# Nanobody contacts on a Methanoculleus HEPN domain protein

The site on this HEPN domain-containing protein from Methanoculleus poses a mixed chemical problem: a binder must cover nonpolar helix and loop surfaces while accommodating the charged side chains and backbone groups among them. All structures and binding effects here are computational estimates that experiments have yet to confirm.

Target sequence: MSYKFQACLSRRGVVKRPASRATVERELAEAKGDLDSAKKSLLESDYKWTIIKAYYSMFHACKSLLFSAGYVEKSHECLIAAIEELFTDRGILPPAIVSDLR

Starting nanobody (VHH): QVQLVESGGGLVQAGGSLRLSCAVSGRTSDIILMGWFRQAPGKEREFVATIIVGLGVTLYADSVKGRFTISRDTAKNMVFLQMNSLKIEDTALYYCAVARSSFSTGRPITDDDIYWGQGTQVTVSS

Co-folded model of the target and the binder:
């Protein structure tokens, strides 16, 4: 367990929460909506909006993964620490996701 | 329990192609991530590609972008890795892996919720 994730648990910046299908599905729907909107912006050559919408799509995707893993974050810093601990340090997601969320 | 069986590895010349397959069986309804890893001799295991199942979004390591494609057949519970333009540095033991959500256990995920196969060897020769 990383020092950053341990600190987040200790200060309750991330808390254990039983996974809820409804909450996970809501975050996935937000991620998909933002992804679809980013694709439309790209086709229209609106690159600034494409980047903004793609960021929020990945942000909601990461929240869906965190909620599926049985945690809820209280801060952006602790979302990042949790994704790193639970997924990227285990190798199942690329480390670039952590830097992209910053 | 989830079981993973990889196939499709072998010897191939640089510039060639291979397609890896991963048959996923058991309790497959709560899988949230499906991916491919590789481990070259003397190196740590590295990420290759993953699918975020709920979105259908694919993510790739920089070293394989544009050359490798991850895909799935949901009806058959299969995950594939199409590897094109193979390089000598792609030589490795390739593992399929999945992560399950905590829905069925009611507790946060641990290493026990990440399942991986035995690996299939890919050797790229000059």
């Amino acid at each position: 367990m990383s020092y950053k994730f341990q600190a987040c648990l200790s200060r309750r910046g991330v808390v254990k929460r039983p996974a809820s299908r409804a909450t996970v599905e809501r975050e996935l729907a937000e991620a998909k909506g933002d992804l679809d909107s980013a694709k439309k912006s790209l086709l229209e050559s609106d690159y600034k909006w494409t980047i903004i919408k793609a960021y929020y799509s990945m942000f909601h995707a990461c929240k869906s993964l965190l909620f599926s893993a049985g945690y809820v974050e209280k801060s952006h810093e602790c979302l990042i620490a949790a994704i790193e601990e639970l997924f990227t340090d285990r190798g199942i997601l690329p480390p670039a996701i952590v830097s992209d969320l910053r | 329990q989830v079981q993973l069986v990889e196939s499709g590895g072998g010897l191939v010349q640089a510039g060639g192609s291979l397609r890896l397959s991963c048959a996923v069986s058991g309790r497959t309804s709560d899988i949230i991530l499906m991916g491919w890893f590789r481990q070259a001799p003397g190196k740590e295991r590295e990420f290759v590609a993953t699918i975020i199942v709920g979105l259908g979004v694919t993510l790739y390591a920089d070293s394989v972008k544009g050359r490798f494609t991850i895909s799935r057949d949901t009806a058959k519970n299969m995950v594939f890795l199409q590897m094109n333009s193979l390089k000598i540095e792609d030589t490795a033991l390739y593992y399929c892996a999945v992560a399950r959500s905590s829905f069925s256990t009611g507790r946060p995920i641990t290493d026990d919720d990440i399942y991986w196969g035995q690996g299939t060897q890919v050797t790229v020769s000059s």

Numbering is sequential along each chain rather than by an antibody scheme. Residues belong to the nanobody unless labelled as the target's. Each design modifies, and is compared with, the best so far, called the incumbent.

## CDR3 and its neighbouring loops

The first design combines Asp30Tyr in CDR1 with Pro108Val in CDR3. Asp30 forms a salt bridge with target Arg21, while Pro108 rests against target Lys16 and Tyr71. The pair is expected to reduce affinity sharply, and the model cannot place the nanobody reliably. Losing the charge pair may contribute, but the replacements are not separated here.

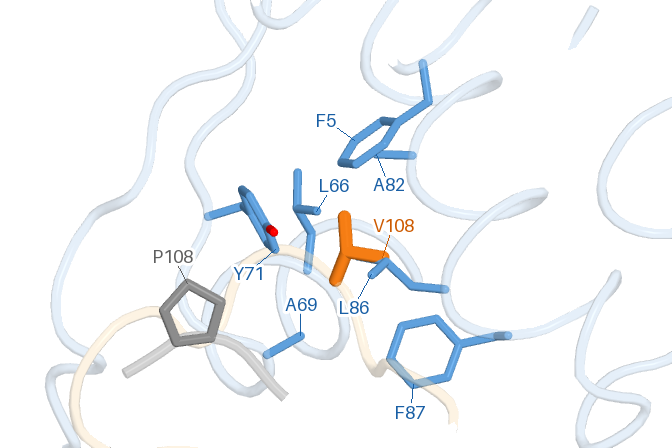
Pro108Val overlaid on the earlier pose near target Ala69, Tyr71 and Leu86, with the old side chain gray, the new one orange and target residues blue. Each close-up shows one of several predicted models, with close polar atoms joined by dashes; the discussion ignores those that don't recur across predictions.

Ile109Leu changes a residue that touches target Ala69 and Phe87 and shares a backbone hydrogen bond with the former. This is expected to enhance affinity, so Leu109 enters the incumbent. It keeps the Ala69 interactions but leaves Phe87. Elsewhere, Ile52 and Ile114 gain nonpolar contacts while Ile32 and Thr50 lose interactions, suggesting that the loops settle differently around leucine.

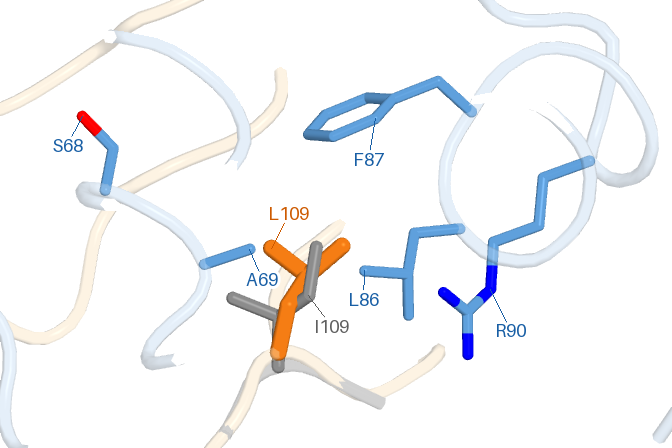
Ile109Leu with target Ala69, Phe87 and Arg90.

Thr105Ser removes a methyl group from a CDR3 residue with no persistent target contact. Affinity is expected to fall. Serine also stays clear of the target, and Ile32 regains target Phe87, so the contacts do not explain the decline.

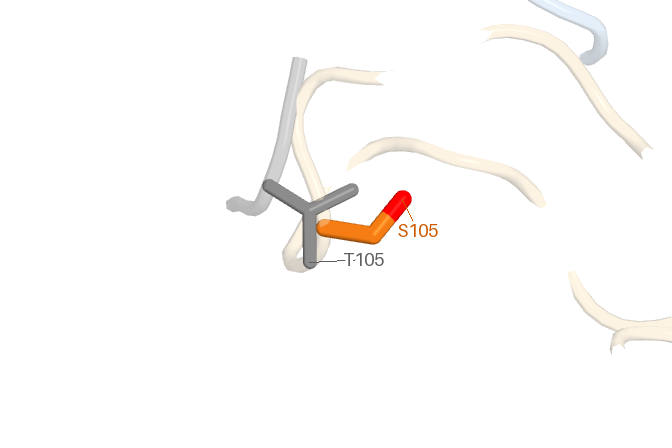
Thr105Ser, with no target residue near enough to draw.

Pro108Val returns alongside Val57Thr in CDR2. Pro108 lies against target Lys16 and Tyr71, and Val57 grazes target Leu35 and Met58. The expected result is enhanced affinity, and both replacements are carried forward. Their contacts are unchanged, leaving the gain unexplained, although valine at 108 is evidently tolerated in this setting.

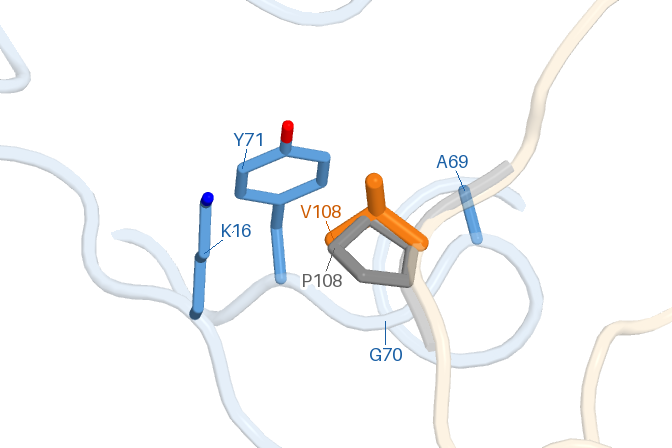
Pro108Val with target Lys16, Ala69, Gly70 and Tyr71.

## The target helices and the Arg90 loop

Leu55Asn alters a CDR2 residue lying on target Ala31 and Lys32, while Arg107Lys alters one that skims target Ala69. A large drop in affinity is expected. Asn55 shifts to target Leu28, and Lys107 remains peripheral. A polar amide probably covers this helix less well than leucine, though either replacement could be responsible.

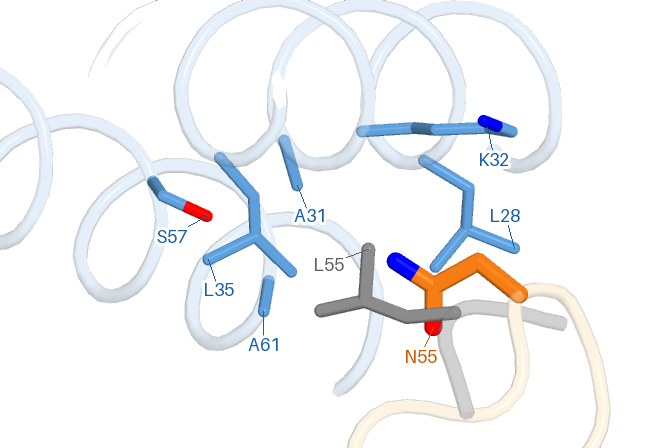
Leu55Asn with target Leu28, Ala31, Lys32 and Leu35.

Ser102Arg enlarges a CDR3 residue that, in this incumbent, only brushes target Ala19, Ser68 and Ala69. This replacement alone is expected to reduce affinity greatly. No dependable binding geometry emerges, perhaps because a long, charged side chain cannot fit so close to the target backbone.

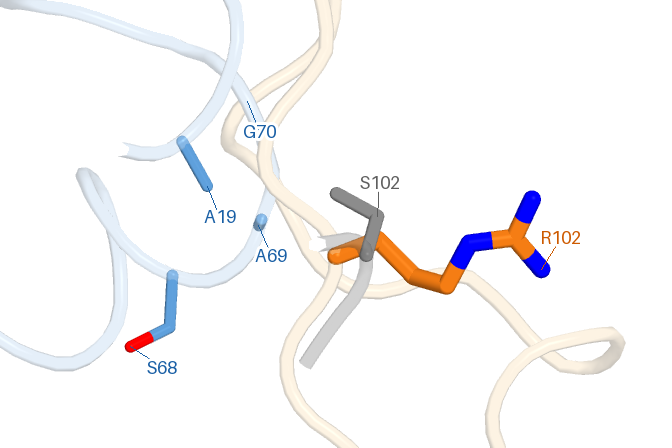
Ser102Arg overlaid on the earlier pose near target Ala19, Ser68, Ala69 and Gly70.

The next design pairs Thr57Arg with Asp111Thr. Thr57 lightly touches target Leu35 and Met58, and Asp111 in CDR3 forms a salt bridge with target Arg90. Expected affinity falls steeply, and the arrangement of the complex becomes uncertain. Removing the salt bridge and putting a charge beside nonpolar residues are both plausible causes.

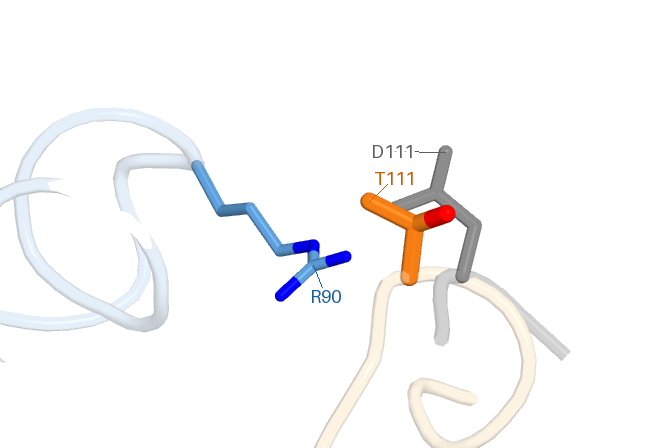
Asp111Thr overlaid on the earlier pose beside target Arg90.

## The surface around target Phe87

Ala99Leu and Arg100Leu change adjacent CDR3 residues, the first just reaching target Ile92 and the second making no lasting contact. Together they are expected to enhance affinity, and both join the incumbent. Leu99 meets target Phe87, while Leu100 stays off the interface. The Ser29 backbone gains a hydrogen bond to target Arg21 and Leu55 reaches target Leu35, although Ile32 and Leu33 lose some contact. Covering the aromatic ring may help, but the effect of Leu99 is not isolated.

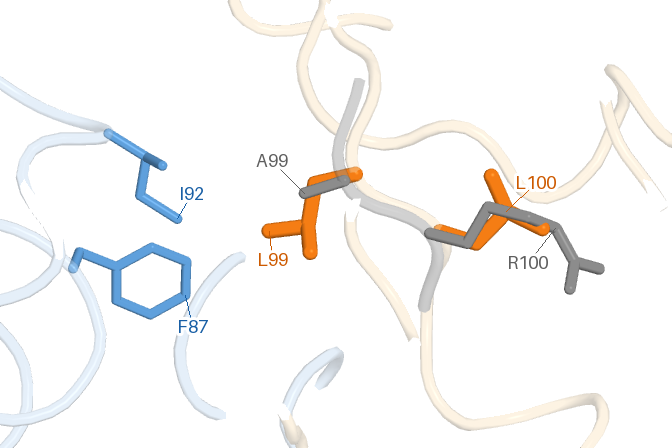
Ala99Leu and Arg100Leu with target Phe87 and Ile92.

Ile32Gly removes a CDR1 side chain that sits against target Ser68, and Asp111Tyr replaces the partner of target Arg90. Much weaker binding is expected, with no reliable placement of the nanobody. Lost nonpolar bulk, a lost charge pair or both could account for this.

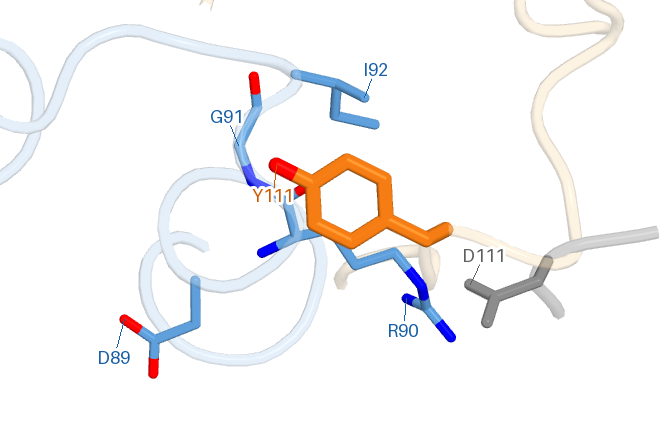
Asp111Tyr overlaid on the earlier pose near target Asp89, Arg90 and Ile92.

Leu55Pro is combined with Val108Leu. Leu55 covers target Ala31, Lys32 and Leu35, while Val108 contacts target Lys16, Gly70 and Tyr71. The design is expected to reduce affinity substantially. Leu108 retains the same partners, but Pro55 misses Leu35 and the Ser29 hydrogen bond disappears. Proline's short reach and constrained backbone may suit CDR2 poorly.

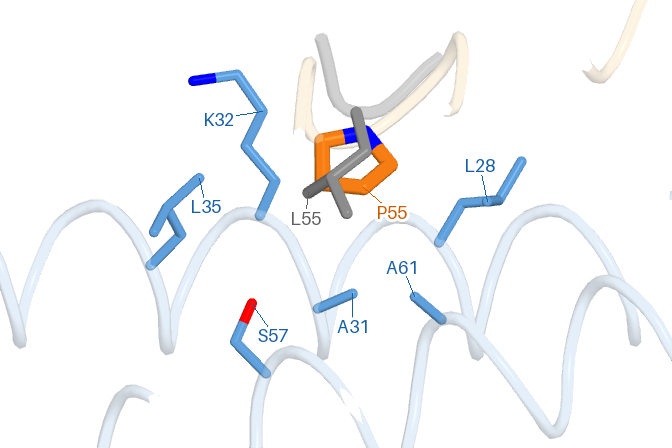
Leu55Pro with target Ala31, Lys32 and Leu35.

Leu99Trp accompanies a repeat of Ser102Arg. Leu99 touches target Phe87, and Ser102 now hydrogen-bonds to the backbone of target Ser68. Affinity is expected to decline sharply. Trp99 moves to target Ile92, and Arg102 loses the Ser68 bonds, although Ser104 gains a backbone bond with target Ala19. Arginine is already unfavourable alone, so tryptophan's share is unclear.

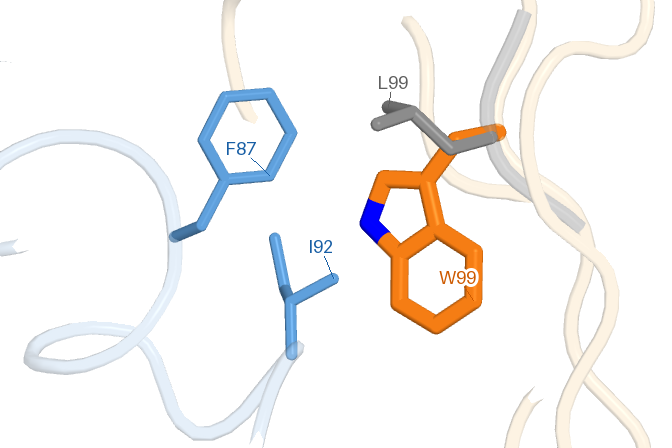
Leu99Trp with target Phe87 and Ile92.

Phe103Gly and Leu109Trp redistribute bulk along CDR3. Phe103 spans target Ala19, Ser20, Arg21 and Val24, while Leu109 contacts target Ala69, Phe87 and Arg90. The expected loss of affinity is large. Trp109 keeps the backbone bond to Ala69 and trades Arg90 for target Ile92, whereas Gly103 hardly reaches the target. Removing the phenyl ring's broad coverage is the likelier cause.

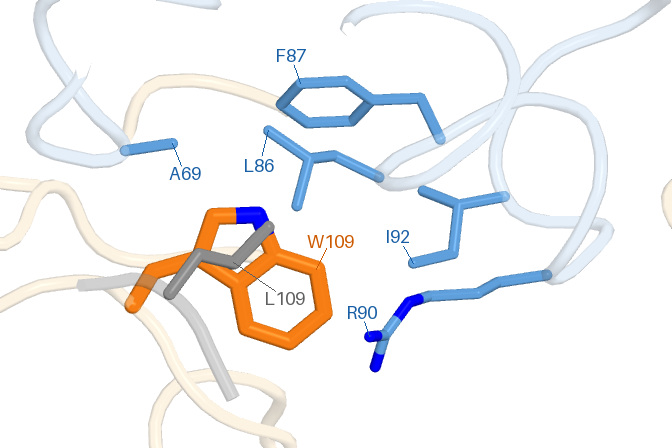
Leu109Trp with target Ala69, Phe87, Arg90 and Ile92.

Leu33Glu changes a CDR1 residue nestled among target Leu65, Phe87 and Leu93, while Asp111Asn neutralizes the partner of target Arg90. This combination is expected to reduce affinity severely, and its position on the target is unresolved. Burying a carboxylate among nonpolar groups is probably costly, as is giving up the salt bridge.

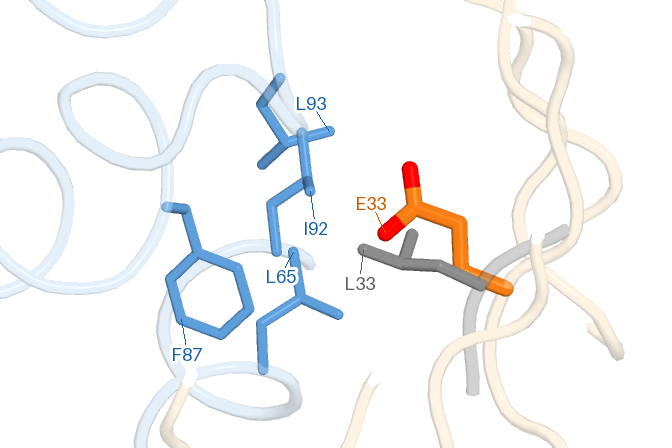
Leu33Glu overlaid on the earlier pose near target Leu65, Phe87, Ile92 and Leu93.

## CDR2 and the edges of the site

Val53Ile and Leu59Tyr enlarge CDR2 residues. Val53 skims target Leu28, and Leu59 lies against target Pro94 and Ile97. Lower affinity is expected. Ile53 remains marginal, while Tyr59 adds target Leu93 and Leu33 loses that same contact. The ring may therefore displace an existing interaction instead of extending the interface.

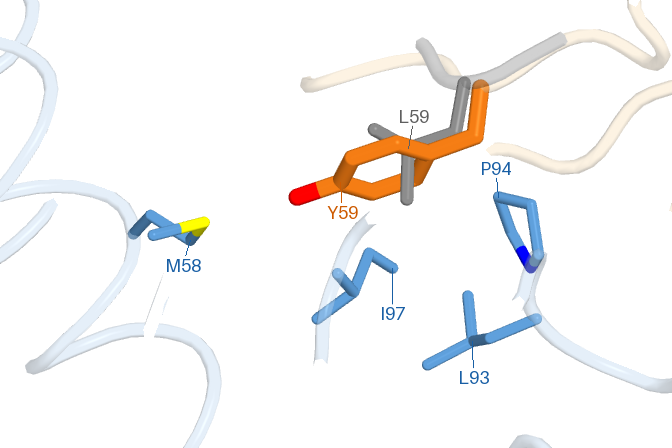
Leu59Tyr with target Leu93, Pro94 and Ile97.

Gly54Tyr adds a ring where glycine grazes target Leu28, and Leu55Asn again replaces the leucine on target Ala31, Lys32 and Leu35. The pair is expected to weaken binding greatly. Tyr54 meets target Leu28, His60 and Ser64, and Asn55 hydrogen-bonds to target Ser57. These gains apparently fail to offset the departure from leucine's patch and the loss of the Leu33 and Phe103 contacts with target Phe87 and Val24, respectively.

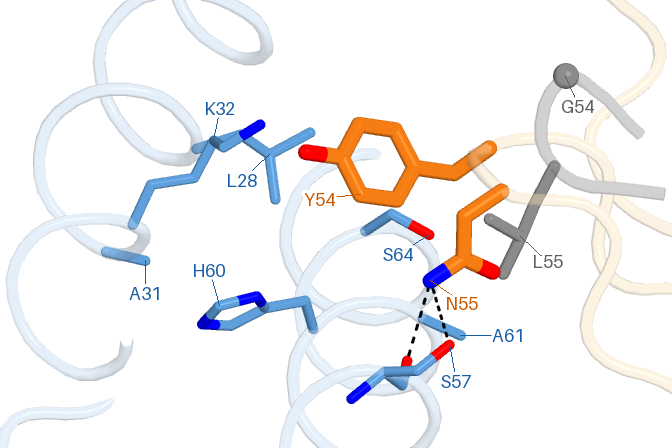
Gly54Tyr and Leu55Asn with target Leu28, Ser57, His60 and Ser64.

Leu59Ile moves the branch point of the side chain touching target Pro94 and Ile97. Expected affinity is essentially unchanged, and the incumbent stays. Isoleucine preserves both contacts, although Leu55 slips off target Leu35, which suggests that either aliphatic isomer fits here.

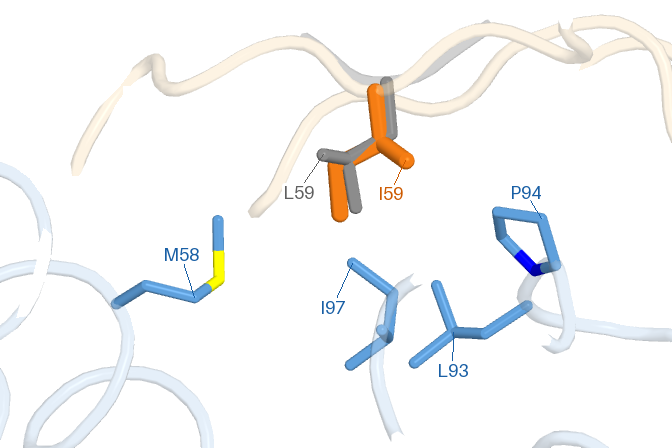
Leu59Ile with target Pro94 and Ile97.

Asp30Tyr reappears with Phe103Tyr. Asp30 pairs with target Arg21, and Phe103 covers target Ala19, Ser20, Arg21 and Val24. These replacements are expected to reduce affinity. Tyr103 retains that coverage, but Tyr30 only brushes Arg21. The missing salt bridge is the more likely explanation, consistent with the first design.

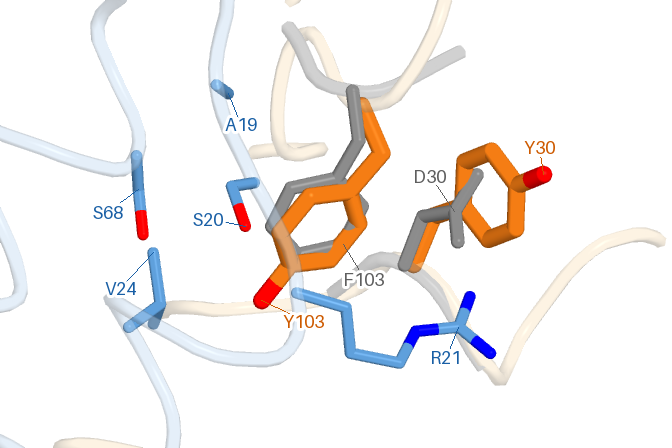
Asp30Tyr and Phe103Tyr with target Ala19, Ser20, Arg21 and Val24.

Leu99Gly removes the side chain against target Phe87, and Gly106Glu adds one where glycine just touches target Pro18. A steep fall in affinity is expected, and the model finds no trustworthy complex. Uncovering Phe87, introducing a charge or altering CDR3 flexibility could each contribute.

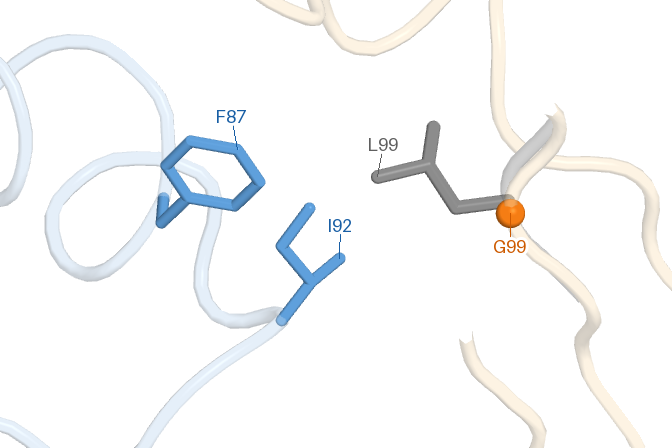
Leu99Gly overlaid on the earlier pose near target Phe87 and Ile92.

Leu59Ala shortens the residue on target Pro94 and Ile97, while Ser102Gly changes the one bonded to the backbone of target Ser68. Binding is expected to weaken. Ala59 keeps only Pro94, Gly102 loses the hydrogen bonds, and Leu33 and Phe47 leave target Leu93. Both smaller residues plausibly loosen the fit.

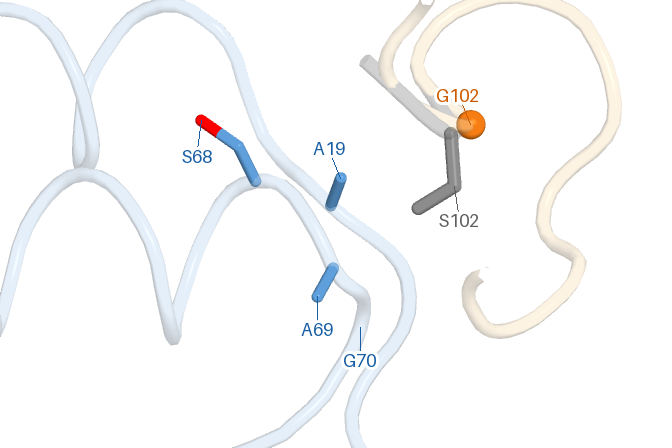
Ser102Gly with target Ala19, Ser68, Ala69 and Gly70.

## The interface as a whole

The best design carries Val57Thr, Ala99Leu, Arg100Leu, Pro108Val and Ile109Leu. It is expected to enhance affinity greatly over the starting nanobody, and its interface is modelled with confidence.

Final nanobody: QVQLVESGGGLVQAGGSLRLSCAVSGRTSDIILMGWFRQAPGKEREFVATIIVGLGTTLYADSVKGRFTISRDTAKNMVFLQMNSLKIEDTALYYCAVLLSSFSTGRVLTDDDIYWGQGTQVTVSS

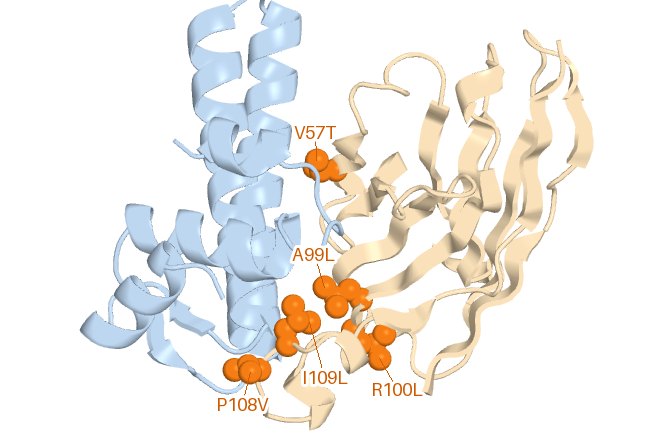
The final complex, with the target pale blue, the nanobody pale orange and side chains that differ from the start as orange spheres.

The predictions favor a nonpolar centre, with Leu33, Leu99 and Leu109 around target Phe87 and the unvaried framework residues Phe37 and Phe47 against target Ile92. They also favor leucine at 55 on the helix bearing target Ala31, leucine or isoleucine at 59 beside target Pro94 and Ile97, and an aromatic ring at 103 over target Ala19 to Val24.

Around this centre, the preferred polar features are Asp30 and Asp111, paired with target Arg21 and Arg90, and the backbone bonds from Ser102 and Leu109 to target Ser68 and Ala69. The clearest replacement to avoid is arginine at 102, with serine at 105 also disfavoured. Evidence from combined replacements argues further against removing either aspartate, placing polar groups at 33 or 55, and stripping contacting side chains to glycine.